# Side-chain recognition between a minibinder and a Kordiimonas phosphohydrolase

Target, a metal-dependent phosphohydrolase from Kordiimonas: MVNTVNTSPEGTETTEEARRNRWCEAFGSFENNIMVYNDLCTRMSSEGRYYHTMDHIDELLALAEAANITDKWFHAAIWFHDAVYHPGAKNNEEFSARLAGKAMPVLGMEGDEQAKTMAAIRATRTHKTHDKDIQLFLDADMAILGAGRERYKRYAADIRQEFSHIGDWRYGLGRRRFLKSCLKRKAIFLTPWFNRKFEAMARANIQAELKGF

Starting design, a 68-residue minibinder: MELTPRERRRIAVALLLVQNDDENTVRGDDVTIRVIRIADDDDDDDVAIWRASLFADDEEKTVIARAS

Structure prediction before any mutation:
């Protein structure tokens, strides 16, 4: 019994089928587009990923749907923004942006959409931008902070696991610094839809983690 | 044997996706493409010489390609 049936109700799509269908809806089903998709699947399944997996992509796609965000640059940013990921590496976001920039012409997306996708991915390094549209993407990427408590706990544990090569004290120092910097902000989420949906729970989750749950 | 335009495009996609690695294998629905870096270009540090193998319909085609 490798697959559970509880995640695929009777006769519905598997998770993998649904994911491929969302890719094809956004970018088309031409073979070169499928080659890009399969390459992304391979990257997102690489060893050492616990939070930064295809599940993270699925969660962002669900958020885009709930927020009625249909812009192709936003969807491309979802798919590519963690494509290059080595925990603690300095250039993850830059290399992910470069991959997106190379792949997007294959997907028929050149010019302004390509540039905006790359800028959105690069902005995830600092989570700061002057662009209101890109701020929407940064808020989506941070929405996990405002998830229900059990999902938040799994996220926190998954991130700890990705940094398993770092000792508890040093990891805790960096994690606490990040969480405290979020609480110091006047708003964690700067766009209206994400602020209304996630701000209060994010602050509660962060405070709970800082107290040790 | 000459590559069709479709085959050339498939190899180009596989090379484009390699990033900084020395090899990559990319799969489509009916093709597998493996690219392996075999040398650097003598005159351009940003260009490499690749061996690209395209496997489809129980047939393998192999070419040498120059790519950044």
């Amino acid at each position: 019994m490798v697959n559970t049936v509880n995640t695929s109700p009777e006769g519905t799509e598997t998770t993998e089928e649904a994911r491929r269908n969302r890719w094809c809806e956004a970018f088309g089903s031409f073979e070169n587009n499928i080659m890009v998709y399969n390459d992304l699947c391979t990257r997102m399944s690489s060893e050492g990923r616990y939070y930064h997996t295809m599940d993270h992509i699925d969660e962002l796609l669900a958020l885009a749907e709930a927020a009625n965000i249909t812009d192709k640059w936003f969807h491309a940013a979802i798919w590519f923004h963690d494509a290059v990921y080595h925990p603690g590496a300095k250039n993850n976001e830059e290399f992910s942006a470069r991959l997106a920039g190379k792949a997007m012409p294959v997907l028929g997306m050149e010019g302004d959409e390509q540039a905006k996708t790359m800028a959105a991915i690069r902005a995830t390094r600092t989570h700061k931008t002057h662009d209101k549209d890109i701020q929407l993407f940064l808020d989506a990427d941070m929405a996990i902070l405002g998830a229900g408590r059990e999902r938040y706990k799994r996220y926190a544990a998954d991130i700890r696991q990705e940094f398993s090569h770092i000792g508890d004290w040093r990891y805790g120092l960096g994690r606490r610094r990040f969480l405290k910097s979020c609480l110091k902000r006047k708003a964690i989420f700067l766009t209206p839809w994400f602020n209304r949906k996630f701000e209060a729970m994010a602050r509660a989750n962060i405070q709970a983690e800082l107290k040790g749950f | 044997m000459e590559l069709t335009p479709r085959e050339r495009r498939r190899i180009a996609v596989a090379l484009l996706l390699v990033q900084n690695d020395d090899e990559n294998t990319v799969r489509g629905d009916d093709v597998t493409i493996r690219v392996i870096r075999i040398a650097d270009d003598d005159d351009d540090d940003d260009v490499a010489i690749w061996r690209a193998s395209l496997f489809a319909d129980d047939e393998e085609k192999t070419v040498i390609a120059r790519a950044s």

The site was a helical surface of the target, with Met35 and Val36 offering nonpolar contact amid charged residues. The binder's first helix laid Val13, Leu16 and Leu17 against it, while Arg6 and Arg10 formed salt bridges with target Glu31. Two binder strands brought Val26 and Ile33 onto Met35, and the loop between them reached target Arg20 through Asp29.

All structures and effects on binding described here came from computation, not experiment. Each trial altered the best design so far, called the reference, and was judged against it.

## 1. G28N

G28N was predicted to leave the binder holding the target far less tightly. Gly28, in the loop between the binder's strands, had grazed target Met35 and Asn38, and with asparagine there the binder could not be placed reliably. The loop may have lacked room for a side chain, or needed backbone angles that glycine adopts most easily.

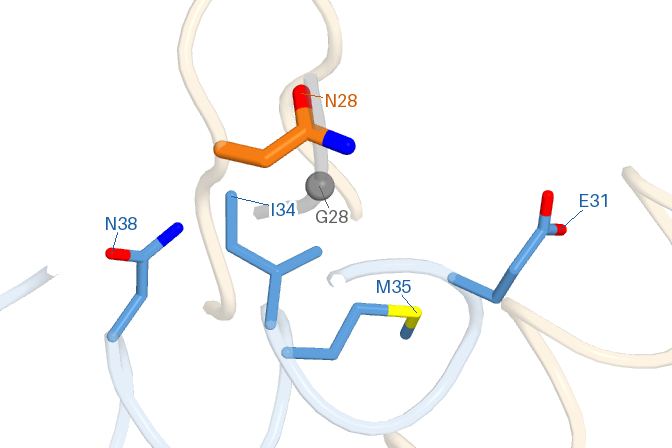
G28N, with the old residue in gray, the new in orange, and target Glu31, Ile34, Met35 and Asn38 in blue. Throughout, dashed lines are the polar contacts of just the one model drawn; the description keeps to bonds found in a majority of the models.

## 2. L17M

When L17M was applied, predicted binding went down. Binder Leu17 had rested against target Val36 and Asp39 and made a backbone hydrogen bond with target Arg43; the variant gave no dependable complex. Methionine is similarly nonpolar but unbranched and more flexible, which suggested that shape mattered here as well as hydrophobicity.

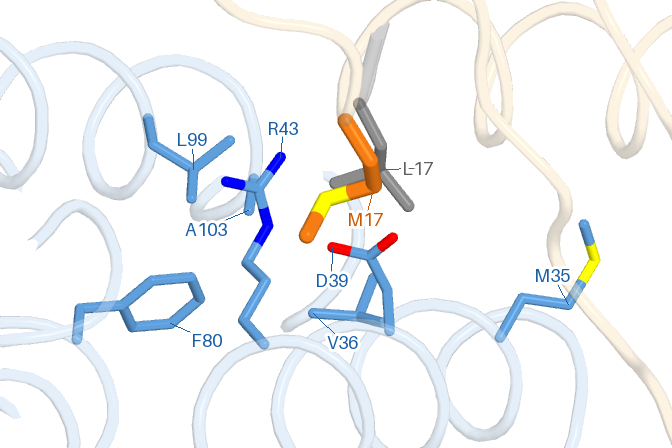
L17M among target Met35, Val36, Asp39, Arg43, Phe80, Leu99 and Ala103.

## 3. G28S and V31T

Compared with the reference, G28S and V31T together produced looser computed binding. Binder Gly28 had lain lightly against target Met35 and Asn38, whereas binder Val31 had no lasting contact. The variant's position on the target was uncertain. Loss of the glycine was a plausible cause, given trial 1, but the two mutations could not be separated.

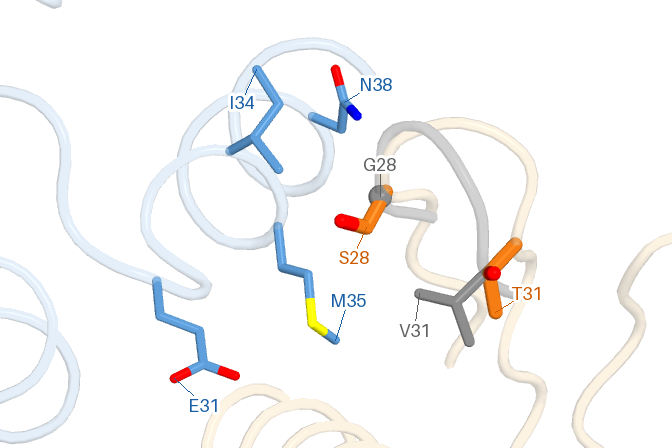
G28S and V31T beside target Glu31, Ile34, Met35 and Asn38.

## 4. N20Q

As for the N20Q variant, it was predicted to bind about as well as the reference and was not kept. Binder Asn20, in the loop after the first helix, had only brushed target Phe95. Glutamine, longer by one methylene, settled against the aromatic residue, yet the fuller contact brought no evident advantage.

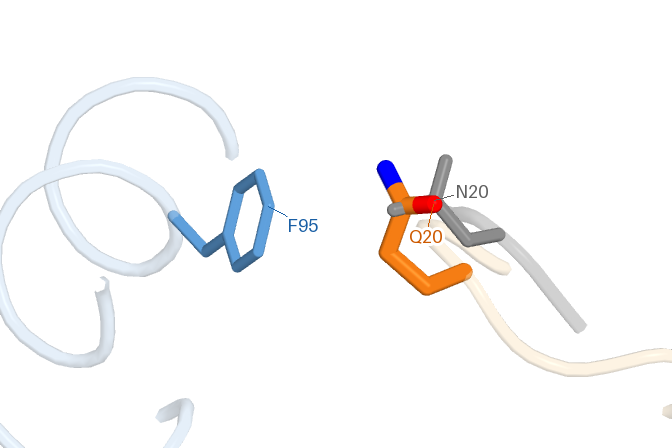
N20Q next to target Phe95.

## 5. L17G

L17G left the binder with a much weaker predicted hold on the target. Glycine removed the side chain that had met target Val36 and Asp39, and no trustworthy arrangement of the two proteins emerged. Lost packing was a likely cause, perhaps compounded by glycine's tendency to destabilize helices.

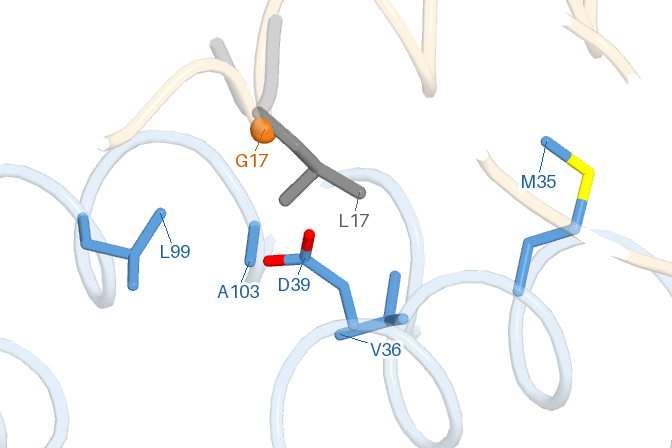
L17G overlaid on the earlier design's pose, with target Met35, Val36, Asp39, Leu99 and Ala103.

## 6. L16I and I33V

With L16I and I33V applied, predicted binding went up, and the pair was carried forward as the new reference. Both binder positions kept their partners: Ile16 on the helix lay against target Lys102, and Val33 on the second strand against target Met35.

Elsewhere, binder Asp29 and Asp30 gained backbone hydrogen bonds with target Glu31, although Asp29 also came near that residue's like charge. The reshaped side chains may have let the loop settle differently, but neither mutation could be credited alone.

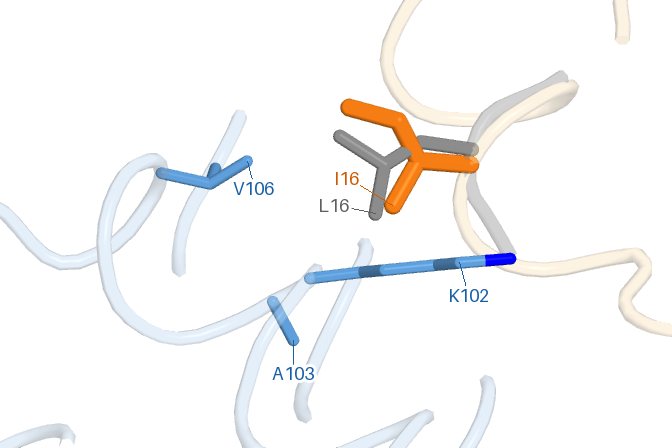
L16I with target Lys102, Ala103 and Val106.

## 7. R9L and R27H

Set against the new reference, R9L and R27H produced far looser modelled binding. On the binder's helix, Arg9 had skimmed target Asn32; on its first strand, Arg27 had made a backbone hydrogen bond with target Asn38. The variant's contacts could not be established. A backbone bond needs no particular side chain, so the old contacts did not readily explain the loss. Removing two positive charges near an acidic part of the target may have contributed.

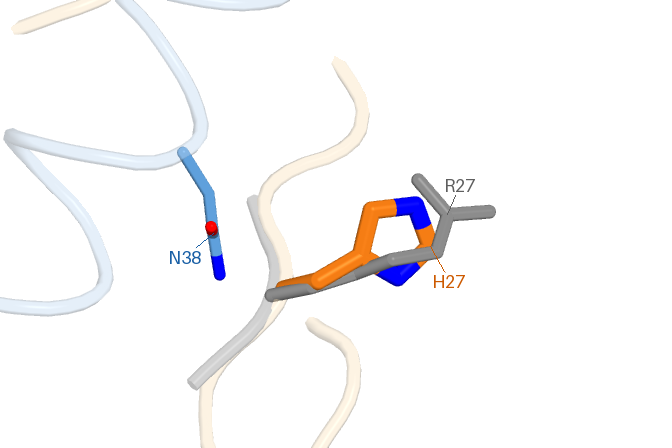
R27H near target Asn38.

## 8. L17F

The L17F variant was expected to bind much worse than the reference. Where leucine had fitted against target Val36 and Asp39, phenylalanine yielded no well-defined binding mode. Its rigid ring was probably too bulky for the space, despite its nonpolar character.

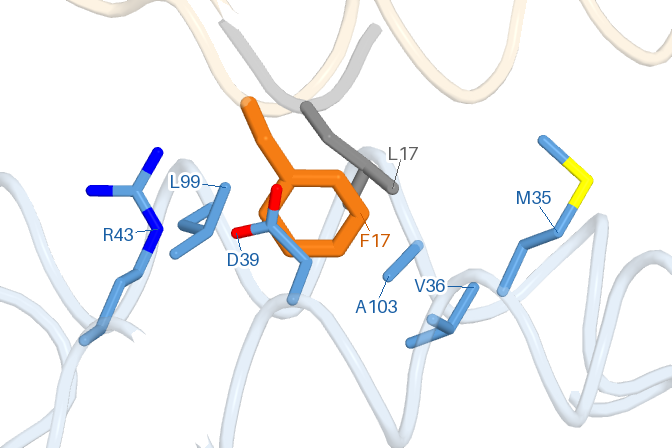
L17F among target Met35, Val36, Asp39, Arg43, Leu99 and Ala103.

## 9. E7D

E7D was predicted to leave the binder gripping the target more tightly, and it entered the reference. Neither glutamate nor the shorter aspartate made steady contact with the target from this helix position. Nearby, binder Arg6 and Arg10 regained the salt bridges with target Glu31 seen in the starting design. Binder Asp29 lost both its backbone bond and its like-charge approach to Glu31, and binder Val13 lost its packing against target Val106. The benefit was presumably indirect, perhaps arising from how the arginines were positioned.

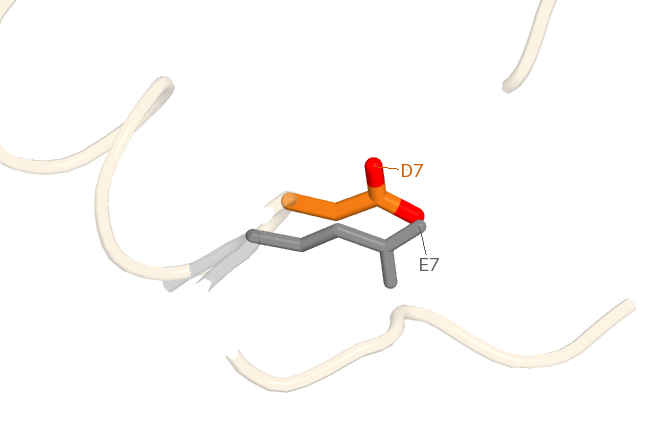
E7D, with no target residue close enough to be drawn.

## 10. R6K and G28Q

Once R6K and G28Q were introduced, computed binding fell sharply. Binder Arg6 had paired with target Glu31, and binder Gly28 had sat just within reach of target Ile34, Met35 and Asn38. No convincing complex was obtained. Because lysine preserves the positive charge, and earlier variants lacking Gly28 had also fared poorly, suspicion fell on the glutamine, although the trial did not isolate it.

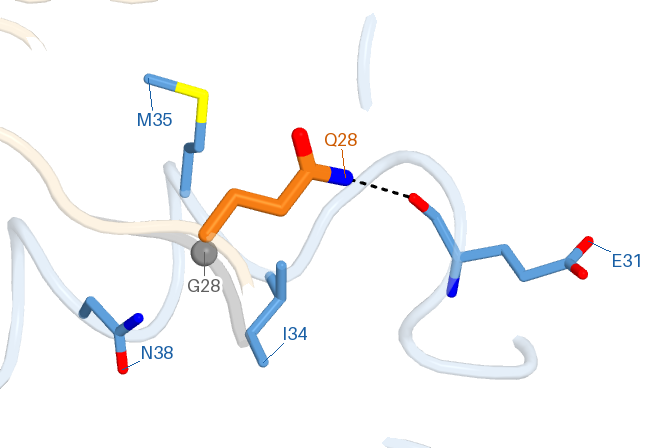
G28Q beside target Glu31, Ile34, Met35 and Asn38.

## 11. V31F

Relative to the reference, V31F produced tighter predicted binding and was retained. In this binder loop position, valine had by now made glancing contact with target Glu31 and Met35; phenylalanine packed against both. The larger ring probably covered the methionine and the aliphatic part of the glutamate more fully. Binder Val13 also recovered its contact with target Val106, while binder Asp30 came close to the like charge of Glu31.

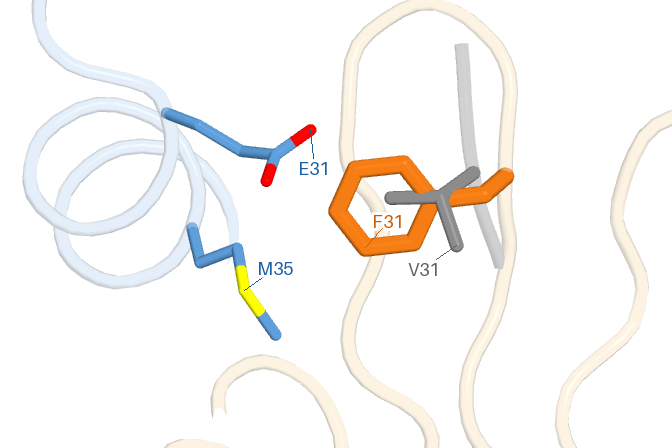
V31F with target Glu31 and Met35.

## 12. D29S

For the D29S variant, the prediction was much worse binding. Binder Asp29 had formed a salt bridge with target Arg20, whereas the short, neutral serine merely grazed target Ile34. Binder Asp30 no longer sat close to target Glu31, but any relief from repulsion did not compensate. The charge pair with Arg20 appeared to be an important anchor for the loop.

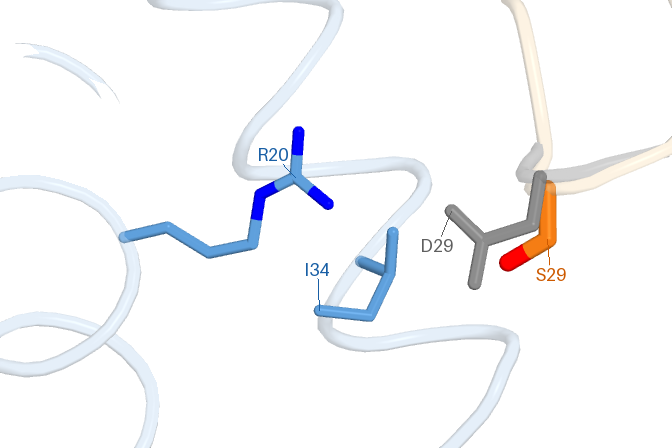
D29S with target Arg20 and Ile34.

## 13. L17Q

L17Q left the binder, as modelled, far more weakly attached. The variant could not be located on the target with any certainty. Glutamine approaches leucine in size but ends in a polar amide, which would probably be costly to bury where leucine had met target Val36.

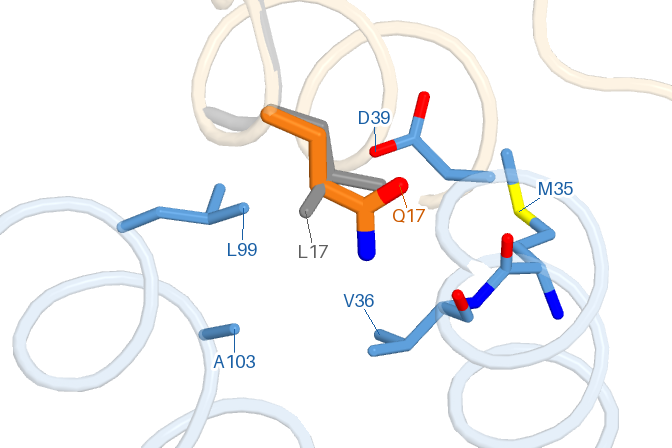
L17Q superimposed on the earlier design's pose, with target Met35, Val36, Asp39, Leu99 and Ala103.

## 14. V18E

When V18E was made, predicted binding dropped steeply. Val18, at the end of the binder's first helix, had only marginal contact with target Arg43, and glutamate had equally faint contact with target Lys102.

Farther away, binder Arg10 stopped packing against target Glu31, and binder Asn24 lost a hydrogen bond to target Asp39, although the like-charge approach of binder Asp30 to Glu31 also disappeared. The new charge may have disturbed the binder's own packing or shifted its seat on the target.

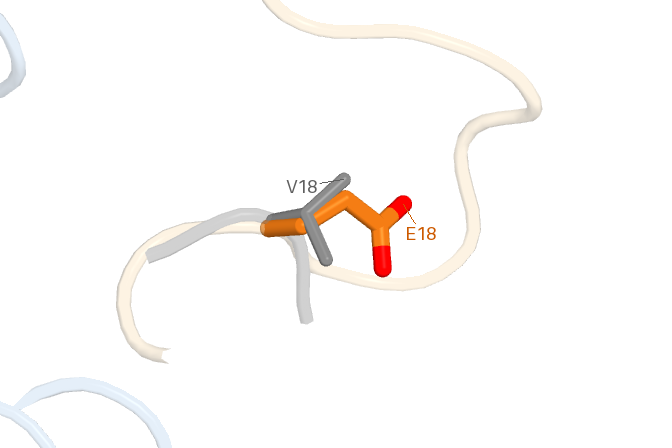
V18E, with no target residue near enough to appear.

## 15. L17A

Compared with the reference, L17A produced much looser computed binding, and the bound geometry was unresolved. Alanine suits a helix well, but its methyl group could hardly replace leucine against target Val36 and Asp39. This suggested that helix destabilization alone had not accounted for the earlier glycine result, and that the position needed to be filled.

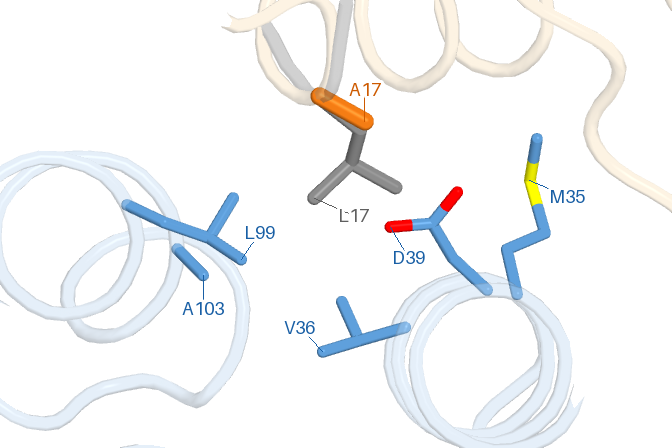
L17A laid onto the earlier design's pose, with target Met35, Val36, Asp39, Leu99 and Ala103.

## 16. Q19G

The Q19G variant was predicted to bind better and became the reference. Binder Gln19, just past the helix, had leaned on target Leu99; glycine made only light contact with target Arg43, Leu99 and Lys102. In exchange, binder Asn20 packed against target Phe95, and binder Asp21 gained a salt bridge with Arg43. Glycine's small size and backbone freedom probably let these neighbors approach the surface.

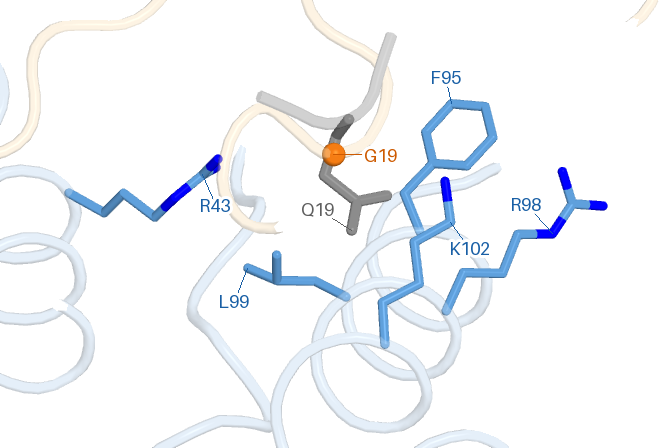
Q19G with target Arg43, Phe95, Arg98, Leu99 and Lys102.

## What the target favored

The best design carried E7D, L16I, Q19G, V31F and I33V. It was predicted to bind far better than the starting design, and its interface was modelled with confidence.

Final design: MELTPRDRRRIAVALILVGNDDENTVRGDDFTVRVIRIADDDDDDDVAIWRASLFADDEEKTVIARAS

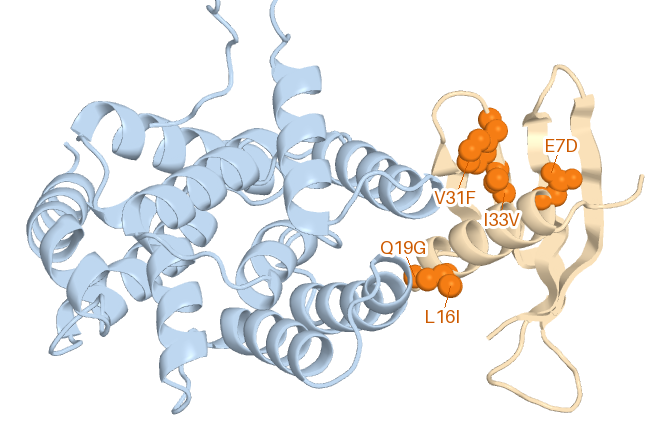
The whole final complex, with the target in pale blue, the binder in pale orange and side chains that differ from the start as orange spheres.

The predictions favored a nonpolar center, with binder Val13, Leu17, Val26 and an aromatic Phe31 gathered around target Met35, and binder Ile16 against target Lys102 and Val106. At position 17, leucine outranked every smaller, more flexible, aromatic or polar replacement tried. Ile16 and Val33 were supported only as a pair.

Around that center, the favored design matched the target's charges, setting binder Arg6 and Arg10 against Glu31, binder Asp29 against Arg20, and binder Asp21 against Arg43. Binder Asn24 added a hydrogen bond to target Asp39, and binder Arg27 a backbone bond to target Asn38.

The predictions also preferred several binder residues with little direct contact: aspartate at 7 and glycine at 19 and 28. They argued against replacing Leu17, adding a side chain at 28, removing the charge at 29, placing glutamate at 18, or exchanging Arg9 and Arg27 together for leucine and histidine.